Editing a nanobody against an LSM domain protein

The target is an LSM domain-containing protein from Ligilactobacillus hayakitensis, and the binder is a nanobody of 124 residues.

Target sequence, possibly one domain of the protein: MELERYLKNNLIRITFTDGEMLIGRPSDFMQECDDEDGANLVVIPTEGKLKGKYVCCFEHEVVNVEVIE

Starting nanobody: QVKLEESGGGLVQAGGSLRLSCAASERTYSFPIMAWFRQAPGAEREFVAVIRSYNDRTYYADSVKGRFTISRDNAKVTVYLQMNNLKREDTAVYFCAVRWSLIISRRPRSYQYWGQGTQVTVSS

Backbone model:
């Protein structure tokens, strides 16, 4: 799923291929140089155990993005 | 920049135990997926164990199930590997690795940061 377009949004909900979810603020988009996982959106969760940390959301591991703000 | 430092390796007799530790220096990134891999001489790096830190879900290679336990310190970015009933086949360099994604992977190439490795040698 293409993710770069969400970098401009303030708050999003992301659903991963295994049904895990996070809500967070997009921080950066990385055109990955490594062939393994590829392009990703860096997100800072606003809630949960990962709150305030940086999480990489790889395009091939994301199944849905809901824009909240 | 993330630096991983393994410790706890060494020489042990078959049937013995070792506990490996891996500490991460980075505080701003989460590592929801933390894993151990190993590499014997002349072989490819193989999966040993992985933990999803926020819900403690674990997975093990079949060759180590029931003998090895992966865990982590909730207060620190540190992962452990308790290795019991060690066998000659467990002789390898053991690497810790971290993944910034939420999705568990057994593939070495899916991991973003690696330690330098710690040698484990099991003698007869």
């Amino acid at each position: 799923m293409e993710l770069e377009r969400y970098l401009k949004n303030n708050l999003i909900r992301i659903t991963f291929t295994d049904g895990e979810m996070l809500i967070g603020r997009p921080s950066d988009f990385m055109q990955e140089c490594d062939d393994e996982d590829g392009a990703n959106l860096v997100v800072i969760p606003t809630e949960g155990k990962l709150k305030g940390k940086y999480v990489c959301c790889f395009e091939h591991e994301v199944v849905n993005v809901e824009v909240i703000e | 920049q993330v630096k991983l430092e393994e410790s706890g390796g060494g020489l042990v007799q078959a049937g013995g135990s070792l506990r490996l530790s891996c500490a991460a220096s980075e505080r701003t990134y989460s590592f929801p997926i933390m894993a151990w891999f190993r590499q014997a001489p002349g072989a490819e790096r193989e999966f040993v164990a992985v933990i999803r830190s926020y819900n403690d879900r674990t997975y093990y290679a079949d060759s180590v199930k029931g003998r090895f336990t992966i865990s982590r310190d909730n207060a620190k970015v540190t992962v452990y590997l308790q290795m019991n009933n060690l066998k000659r086949e467990d002789t390898a360099v053991y690497f810790c690795a971290v993944r910034w994604s939420l999705i568990i992977s057994r593939r070495p190439r899916s991991y973003q940061y690696w330690g330098q490795g710690t040698q484990v040698t099991v003698s007869s």

The site includes a target strand from Tyr54 to Phe58, with Phe16, Lys49 and Leu50 nearby. Around them lie the acidic Asp18, Glu20 and Glu61 and a loop carrying Asp35, Glu36 and Asp37. Numbering is sequential along each chain and follows no antibody scheme.

All structures and effects on binding here are a model's computed guesses, presumably reasonable but not measured. Each mutant is made from the best design so far, called the template, and compared with it.

Is the mutant with R52Y in CDR2 and R107D and S110T in CDR3 predicted to bind less well than the starting template? That template has no reliable placement on the target, so the old contacts are unknown.

Prediction: Yes, less well. The mutant cannot be placed either. Losing positive charge may be unhelpful against an acidic target, but no contacts support that guess.

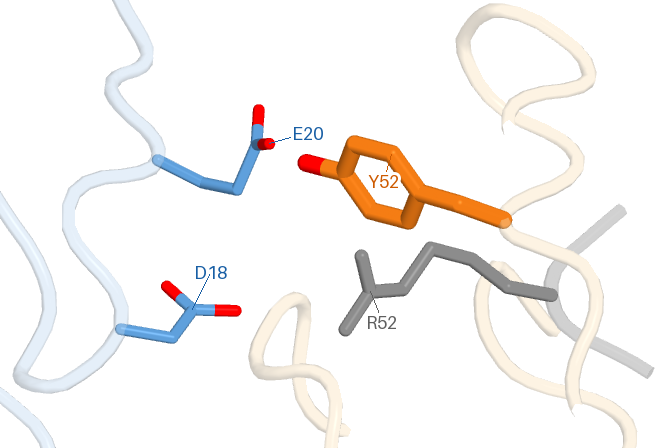
R52Y is shown with the old side chain in gray, the new one in orange, and target Asp18 and Glu20 in blue. In every panel, a dashed line is a polar contact in that particular model; the text follows the consensus of the predictions, so the two can differ.

Would one anticipate weaker binding from L102S and I103L, which replace hydrophobic CDR3 residues with no known partners?

Prediction: Yes, weaker binding is anticipated, and the template stays. The pose remains uncertain, leaving no contacts to explain the result.

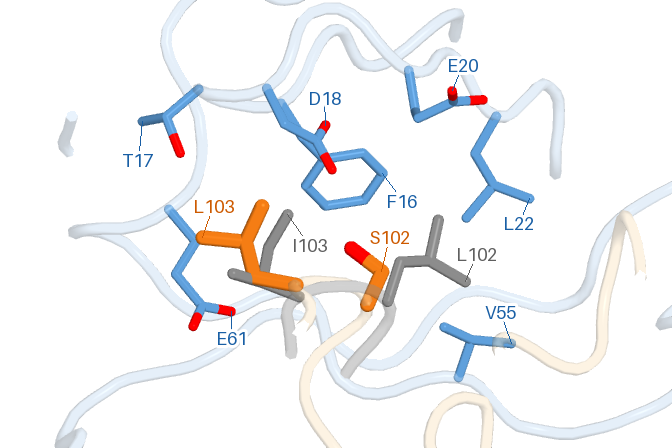
L102S and I103L are shown with target residues including Phe16, Leu22, Val55 and Glu61.

Which tag fits R52H in CDR2 with R109K and S110K in CDR3: better, worse or tie? Again, the old residues have no assignable contacts.

Prediction: Worse. This mutant also finds no dependable pose, and the loss cannot be traced to any one edit.

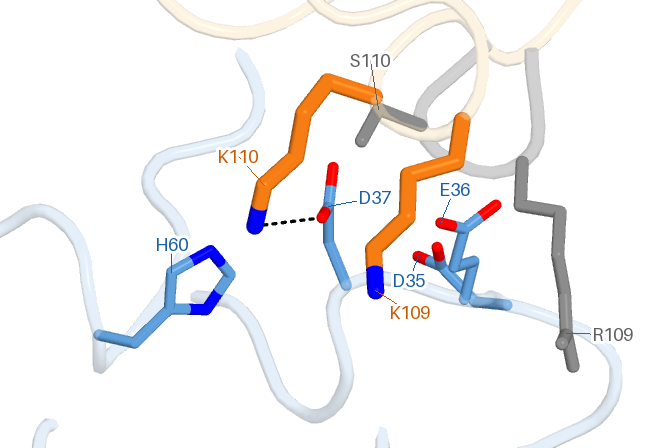
R109K and S110K are shown with target Asp35, Glu36, Asp37 and His60.

W100N and I103V each shrink a CDR3 side chain whose partners are unknown. Do they reduce the binder's modelled hold?

Prediction: No, the hold becomes firmer, and this mutant becomes the template. A defined pose appears. Binder Asn100 hydrogen-bonds to the backbone of target Tyr54 and lies against target Cys56, pairing with it backbone to backbone. Binder Val103 rests on target Phe16, Asp18 and Glu61. Smaller side chains may let CDR3 approach the strand, though neither edit is tested alone.

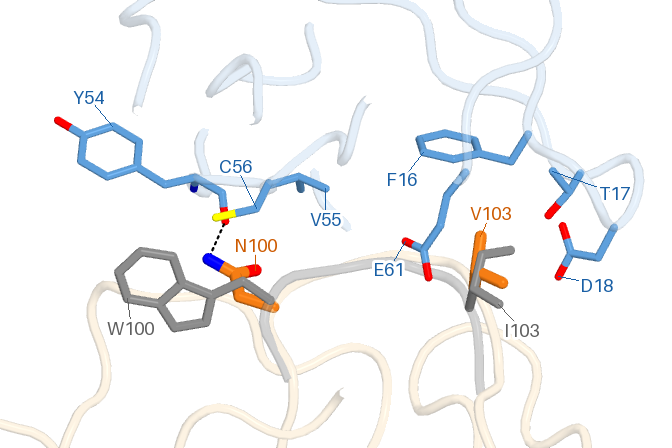
W100N and I103V are shown with target residues including Phe16, Tyr54, Cys56 and Glu61.

Ser101 in CDR3 touches target Phe58 and hydrogen-bonds to target Glu61. With S101T, would the binder be expected to hold on more firmly?

Prediction: No, about as firmly as before, so the template stays. Thr101 keeps the Phe58 contact and moves its hydrogen bond to the backbone of target Cys56. Elsewhere, binder Leu102 leaves target Val55, and binder Arg107 loses its salt bridge to target Glu36. Gains and losses may cancel.

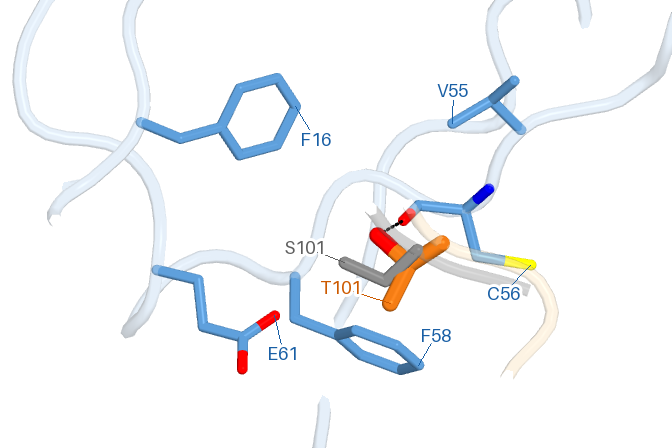
S101T is shown with target Phe16, Val55, Cys56, Phe58 and Glu61.

The binder's own Tyr54, in CDR2, hydrogen-bonds to target Glu20, makes a backbone hydrogen bond to Lys49, and leans on Lys49 and Leu50. In CDR3, Arg99 forms salt bridges with target Asp37 and Glu61, and Arg107 with target Glu36 and Asp37. Is the Y54L, R99P and R107K mutant expected to bind less well than the template?

Prediction: Yes, far less well, and the defined pose disappears. Proline removes a bridging charge and constrains the backbone, making R99P a plausible cause, although the other edits may contribute.

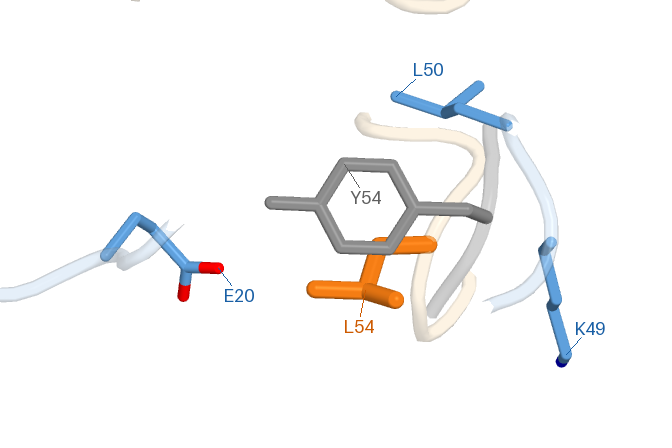
Y54L, laid onto the earlier design's pose, is shown with target Glu20, Lys49 and Leu50.

Would one anticipate weaker binding from Y54S alone, which removes the binder's ring from beside target Glu20, Lys49 and Leu50?

Prediction: No, comparable binding is anticipated, and the edit is not kept. Ser54 only grazes Glu20 and Lys49, and binder Leu102 loses contact with target Val55. The tyrosine apparently contributes less than its contacts suggest.

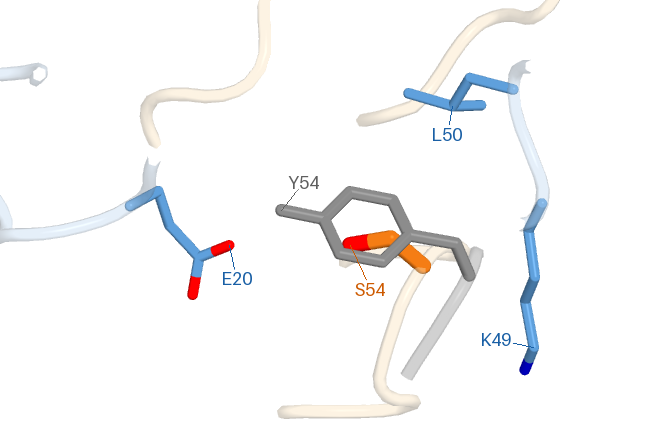
Y54S is shown with target Glu20, Lys49 and Leu50.

R99Y replaces the CDR3 arginine that bridges target Asp37 and Glu61. Is this mutant better, worse or tied?

Prediction: Far worse, with no trustworthy pose. This single edit isolates the importance of binder Arg99. Tyrosine can donate a hydrogen bond, but it lacks the positive charge that these carboxylates probably need.

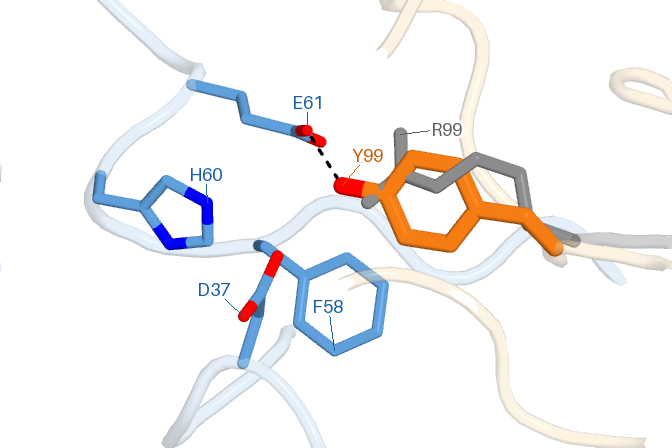
R99Y is shown with target Asp37, Phe58, His60 and Glu61.

Y54T puts a small, branched side chain in place of the CDR2 tyrosine that meets target Glu20, Lys49 and Leu50. Does it loosen the predicted hold?

Prediction: No, the hold becomes firmer, and Y54T joins the template. Thr54 retains the backbone hydrogen bond to Lys49 and the packing against Leu50. The Glu20 bond goes, as does the contact of binder Leu102 with target Val55. Threonine's methyl group may supply packing that serine lacks, without tyrosine's bulk.

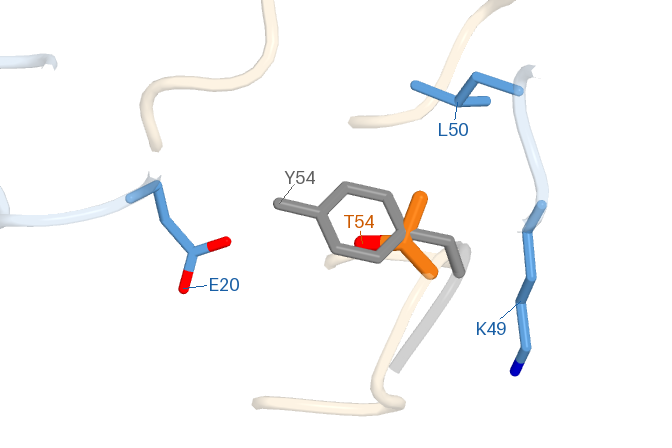
Y54T is shown with target Glu20, Lys49 and Leu50.

In this template, binder Ser101 still touches target Phe58 and hydrogen-bonds to target Glu61. Would S101T be expected to give a firmer hold here?

Prediction: Yes, firmer, and the edit is carried forward. Thr101 again meets Phe58 and bonds to the backbone of target Cys56, but now nothing is lost elsewhere. That may be why an edit that tied earlier helps in this background.

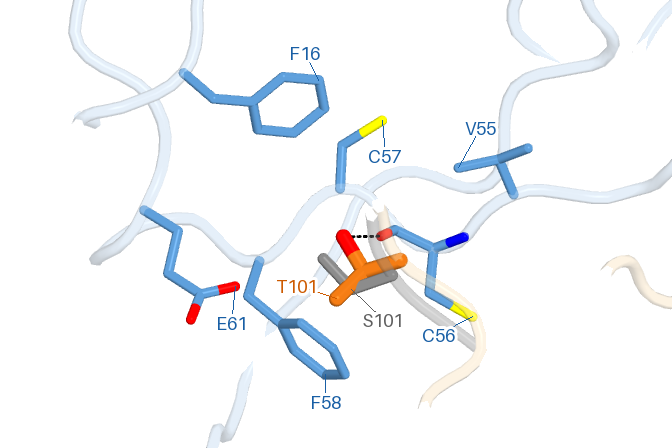
S101T is shown with target residues including Cys56, Cys57, Phe58 and Glu61.

Is a mutant with T28L and I33V in CDR1 and S105T and Q112R in CDR3 predicted to bind less well than the template? Binder Thr28 pairs its backbone with that of target Tyr54, while Ile33 and Ser105 have no lasting target contacts. Binder Gln112 hydrogen-bonds to target Asp35 and Asp37 and lies against Asp35 and Phe58.

Prediction: No, it is expected to bind better, and all four edits are kept. Leu28 preserves the backbone pairing, while Val33, Thr105 and Arg112 have no consistent target partner. The contacts do not explain the gain, though added positive charge near the acidic loop might help.

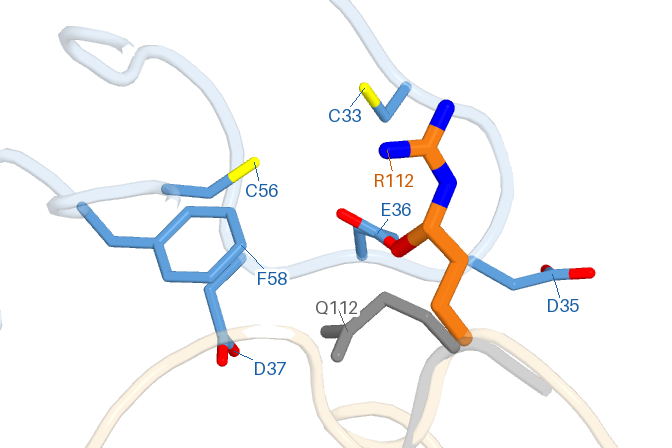
Q112R is shown with target residues including Asp35, Glu36, Asp37 and Phe58.

In CDR2, Thr54 meets target Lys49 and Leu50, and Asn55 brushes target Glu20. In CDR3, Arg99 bridges target Asp37 and Glu61, and Val103 rests on target Phe16 and Glu61. Would one anticipate weaker binding from T54D, N55H, R99Y and V103N together?

Prediction: Yes, much weaker, and the binder can no longer be placed reliably. R99Y is very damaging alone in an earlier template and could account for this, so little can be concluded about the other edits.

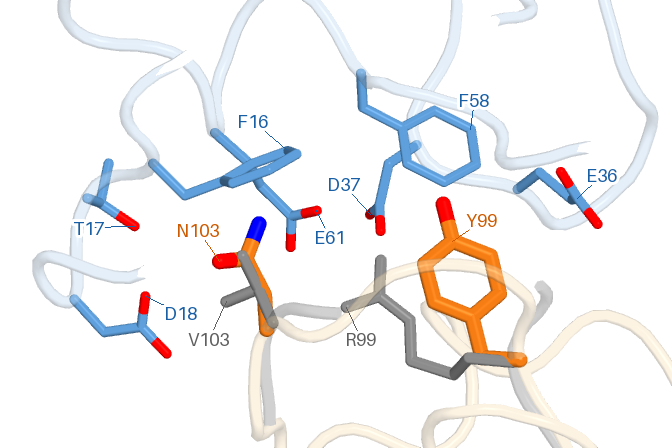
R99Y and V103N, laid onto the earlier design's pose, are shown with target residues including Phe16, Asp37 and Glu61.

Binder Thr54 sits against target Leu50 and bonds to Lys49. In CDR3, Leu102 nestles among target Phe16, Leu22 and Leu50, and Arg109 just reaches target Glu36. Which tag suits T54W with L102P and R109L: better, worse or tie?

Prediction: Far worse, with no settled pose. Proline may distort CDR3 where it covers a hydrophobic patch, tryptophan may crowd Leu50, and R109L removes a positive charge. Their effects cannot be separated.

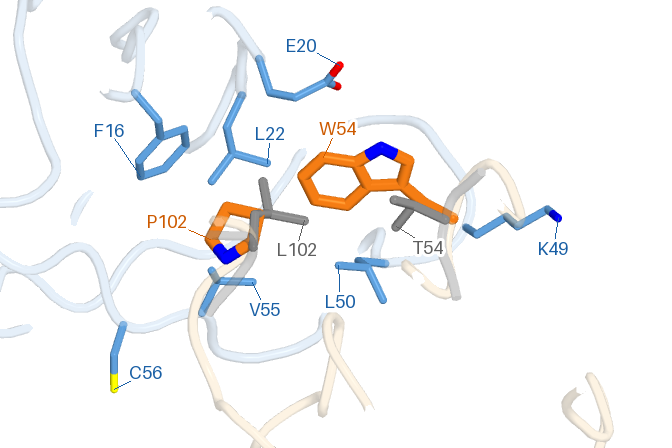
L102P and T54W are shown with target residues including Phe16, Leu22, Lys49 and Leu50.

Do F31I, N55D and L102I reduce the modelled hold? Phe31 in CDR1 has no regular target partner, Asn55 in CDR2 skims target Glu20, and Leu102 in CDR3 covers target Phe16, Leu22 and Leu50.

Prediction: No, the hold becomes firmer, and this is the new template. Ile31 still lacks a partner, Ile102 lies against Phe16 and Glu20, and Asp55 puts a negative charge near Glu20, normally a drawback. Binder Leu28 gains packing against target Tyr54 and binder Arg109 gains a salt bridge to target Glu36, while binder Ser30 stops touching target Lys53. A small resettling of the interface may outweigh the repulsion.

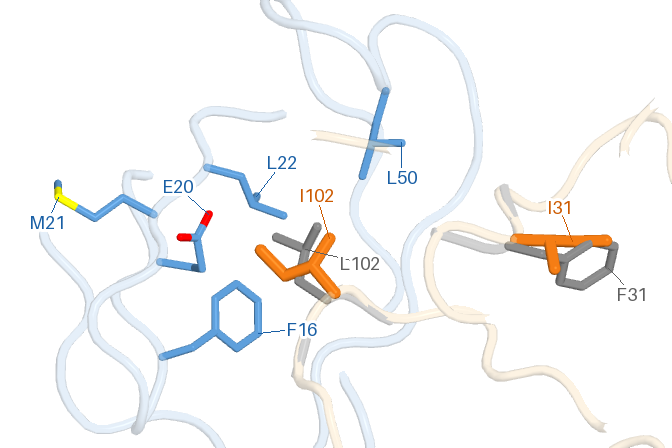
L102I and F31I are shown with target Phe16, Glu20, Met21, Leu22 and Leu50.

Binder Asp55 sits near the like-charged target Glu20, and Ser110 in CDR3 hydrogen-bonds to target Asp37. With D55N and S110D, would the binder be expected to hold on more firmly?

Prediction: No, less firmly. Asn55 only brushes Glu20, and Asp110 has no stable contact. The salt bridges from binder Arg99 to target Asp37 and from binder Arg109 to target Glu36 break, although new ones join binder Glu26 to target Lys53 and binder Arg112 to Asp37. The acidic loop probably repels Asp110, but that edit is not isolated.

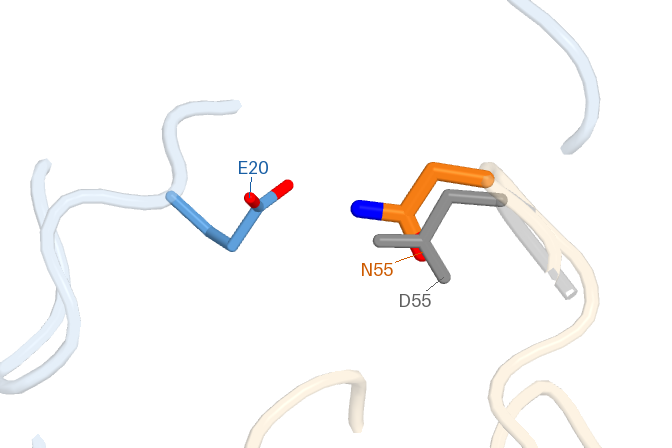
D55N is shown with target Glu20.

Arg112 in CDR3 makes only glancing contact with target Cys33 and Asp35. Is the R112S mutant predicted to bind less well than the template?

Prediction: Yes, less well. Ser112 still grazes Asp35, so direct contacts explain little. Arginine may attract the acidic loop from a distance, without a fixed salt bridge.

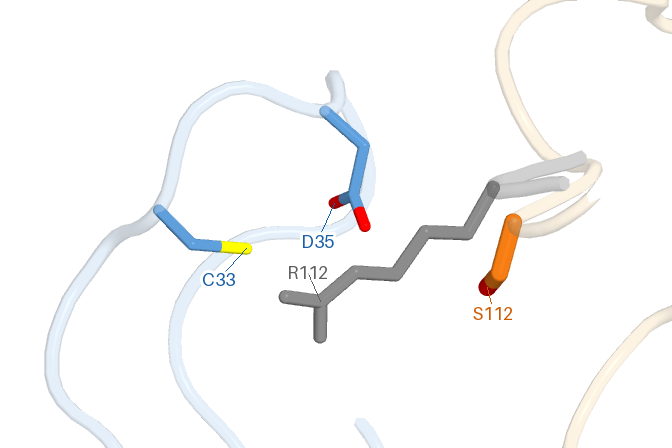
R112S is shown with target Cys33 and Asp35.

Would one anticipate weaker binding from R106T, which removes a CDR3 arginine with no persistent target contact?

Prediction: No, comparable binding is anticipated, and the template stays. Thr106 also stands clear of the target, which suggests that positive charge matters mainly near the acidic surface.

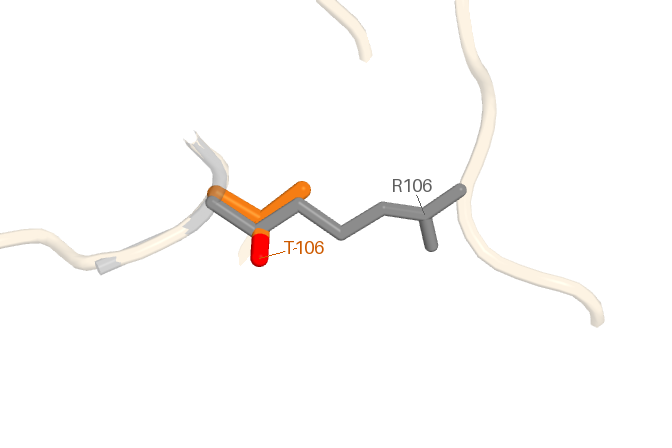
R106T is shown with no target residue close enough to draw.

Binder Tyr29 in CDR1 rests on target Tyr54 and Cys56, and Arg52 in CDR2 forms salt bridges with target Asp18 and Glu20. In CDR3, Asn100 and Thr101 hydrogen-bond to the backbone of target Cys56, and Thr101 touches target Phe58. Is the Y29F, R52S, N100I and T101S mutant better, worse or tied?

Prediction: Far worse. Phe29 keeps the ring contacts, but Ser52 loses the salt bridges. Ile100 and Ser101 both touch Phe58, and Ser101 bonds to target Glu61, yet neither bonds to Cys56. Binder Thr54, Arg109 and Ser110 also lose polar links. New contacts from binder Asp56 to target Lys49 and from binder Val103 to target Asp18 apparently cannot offset the lost strand pairing and charge pairs.

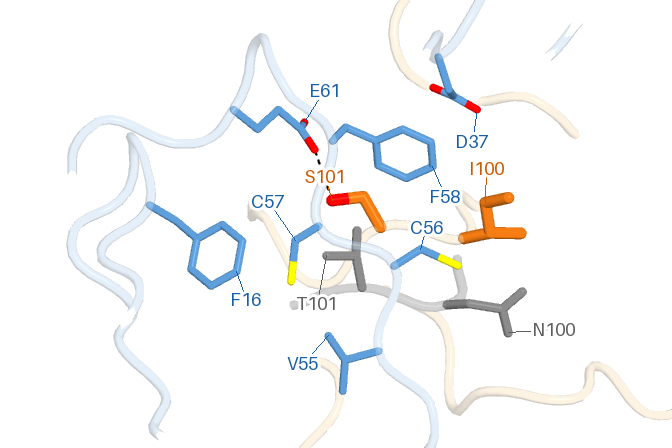
T101S and N100I are shown with target residues including Cys56, Phe58 and Glu61.

The best design overall is the template produced by F31I, N55D and L102I, which also carries T28L, I33V, Y54T, W100N, S101T, I103V, S105T and Q112R. It is predicted to bind far better than the start, with a confidently modelled interface.

Final nanobody: QVKLEESGGGLVQAGGSLRLSCAASERLYSIPVMAWFRQAPGAEREFVAVIRSTDDRTYYADSVKGRFTISRDNAKVTVYLQMNNLKREDTAVYFCAVRNTIVITRRPRSYRYWGQGTQVTVSS

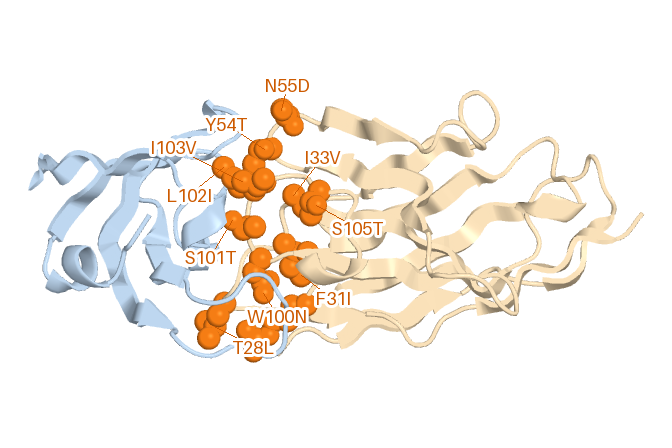
The final complex is shown with the target in pale blue, the binder in pale orange, and side chains that differ from the start as orange spheres.

The predictions favor a binder that pairs with the target's strand: the backbones of binder Leu28 and Ser30 with target Tyr54, and binder Asn100 and Thr101 with the backbone of target Cys56. An aromatic ring at binder position 29 lies over this strand. Branched hydrophobic side chains at 102 and 103 cover target Phe16, and a compact threonine at binder position 54 suits target Leu50.

Around that core, the predictions favor positive charge facing the target's acids. The evidence is clearest for binder Arg99, between target Asp37 and Glu61, followed by binder Arg112. Binder Arg52, Arg109 and the neutral hydrogen-bonding Ser110 also look worth keeping, though they are only edited in combinations. Avoid removing these arginines, and be wary of an acid facing target Asp37, proline in the contacting stretch of CDR3, or combinations that break the backbone pairing with target Cys56.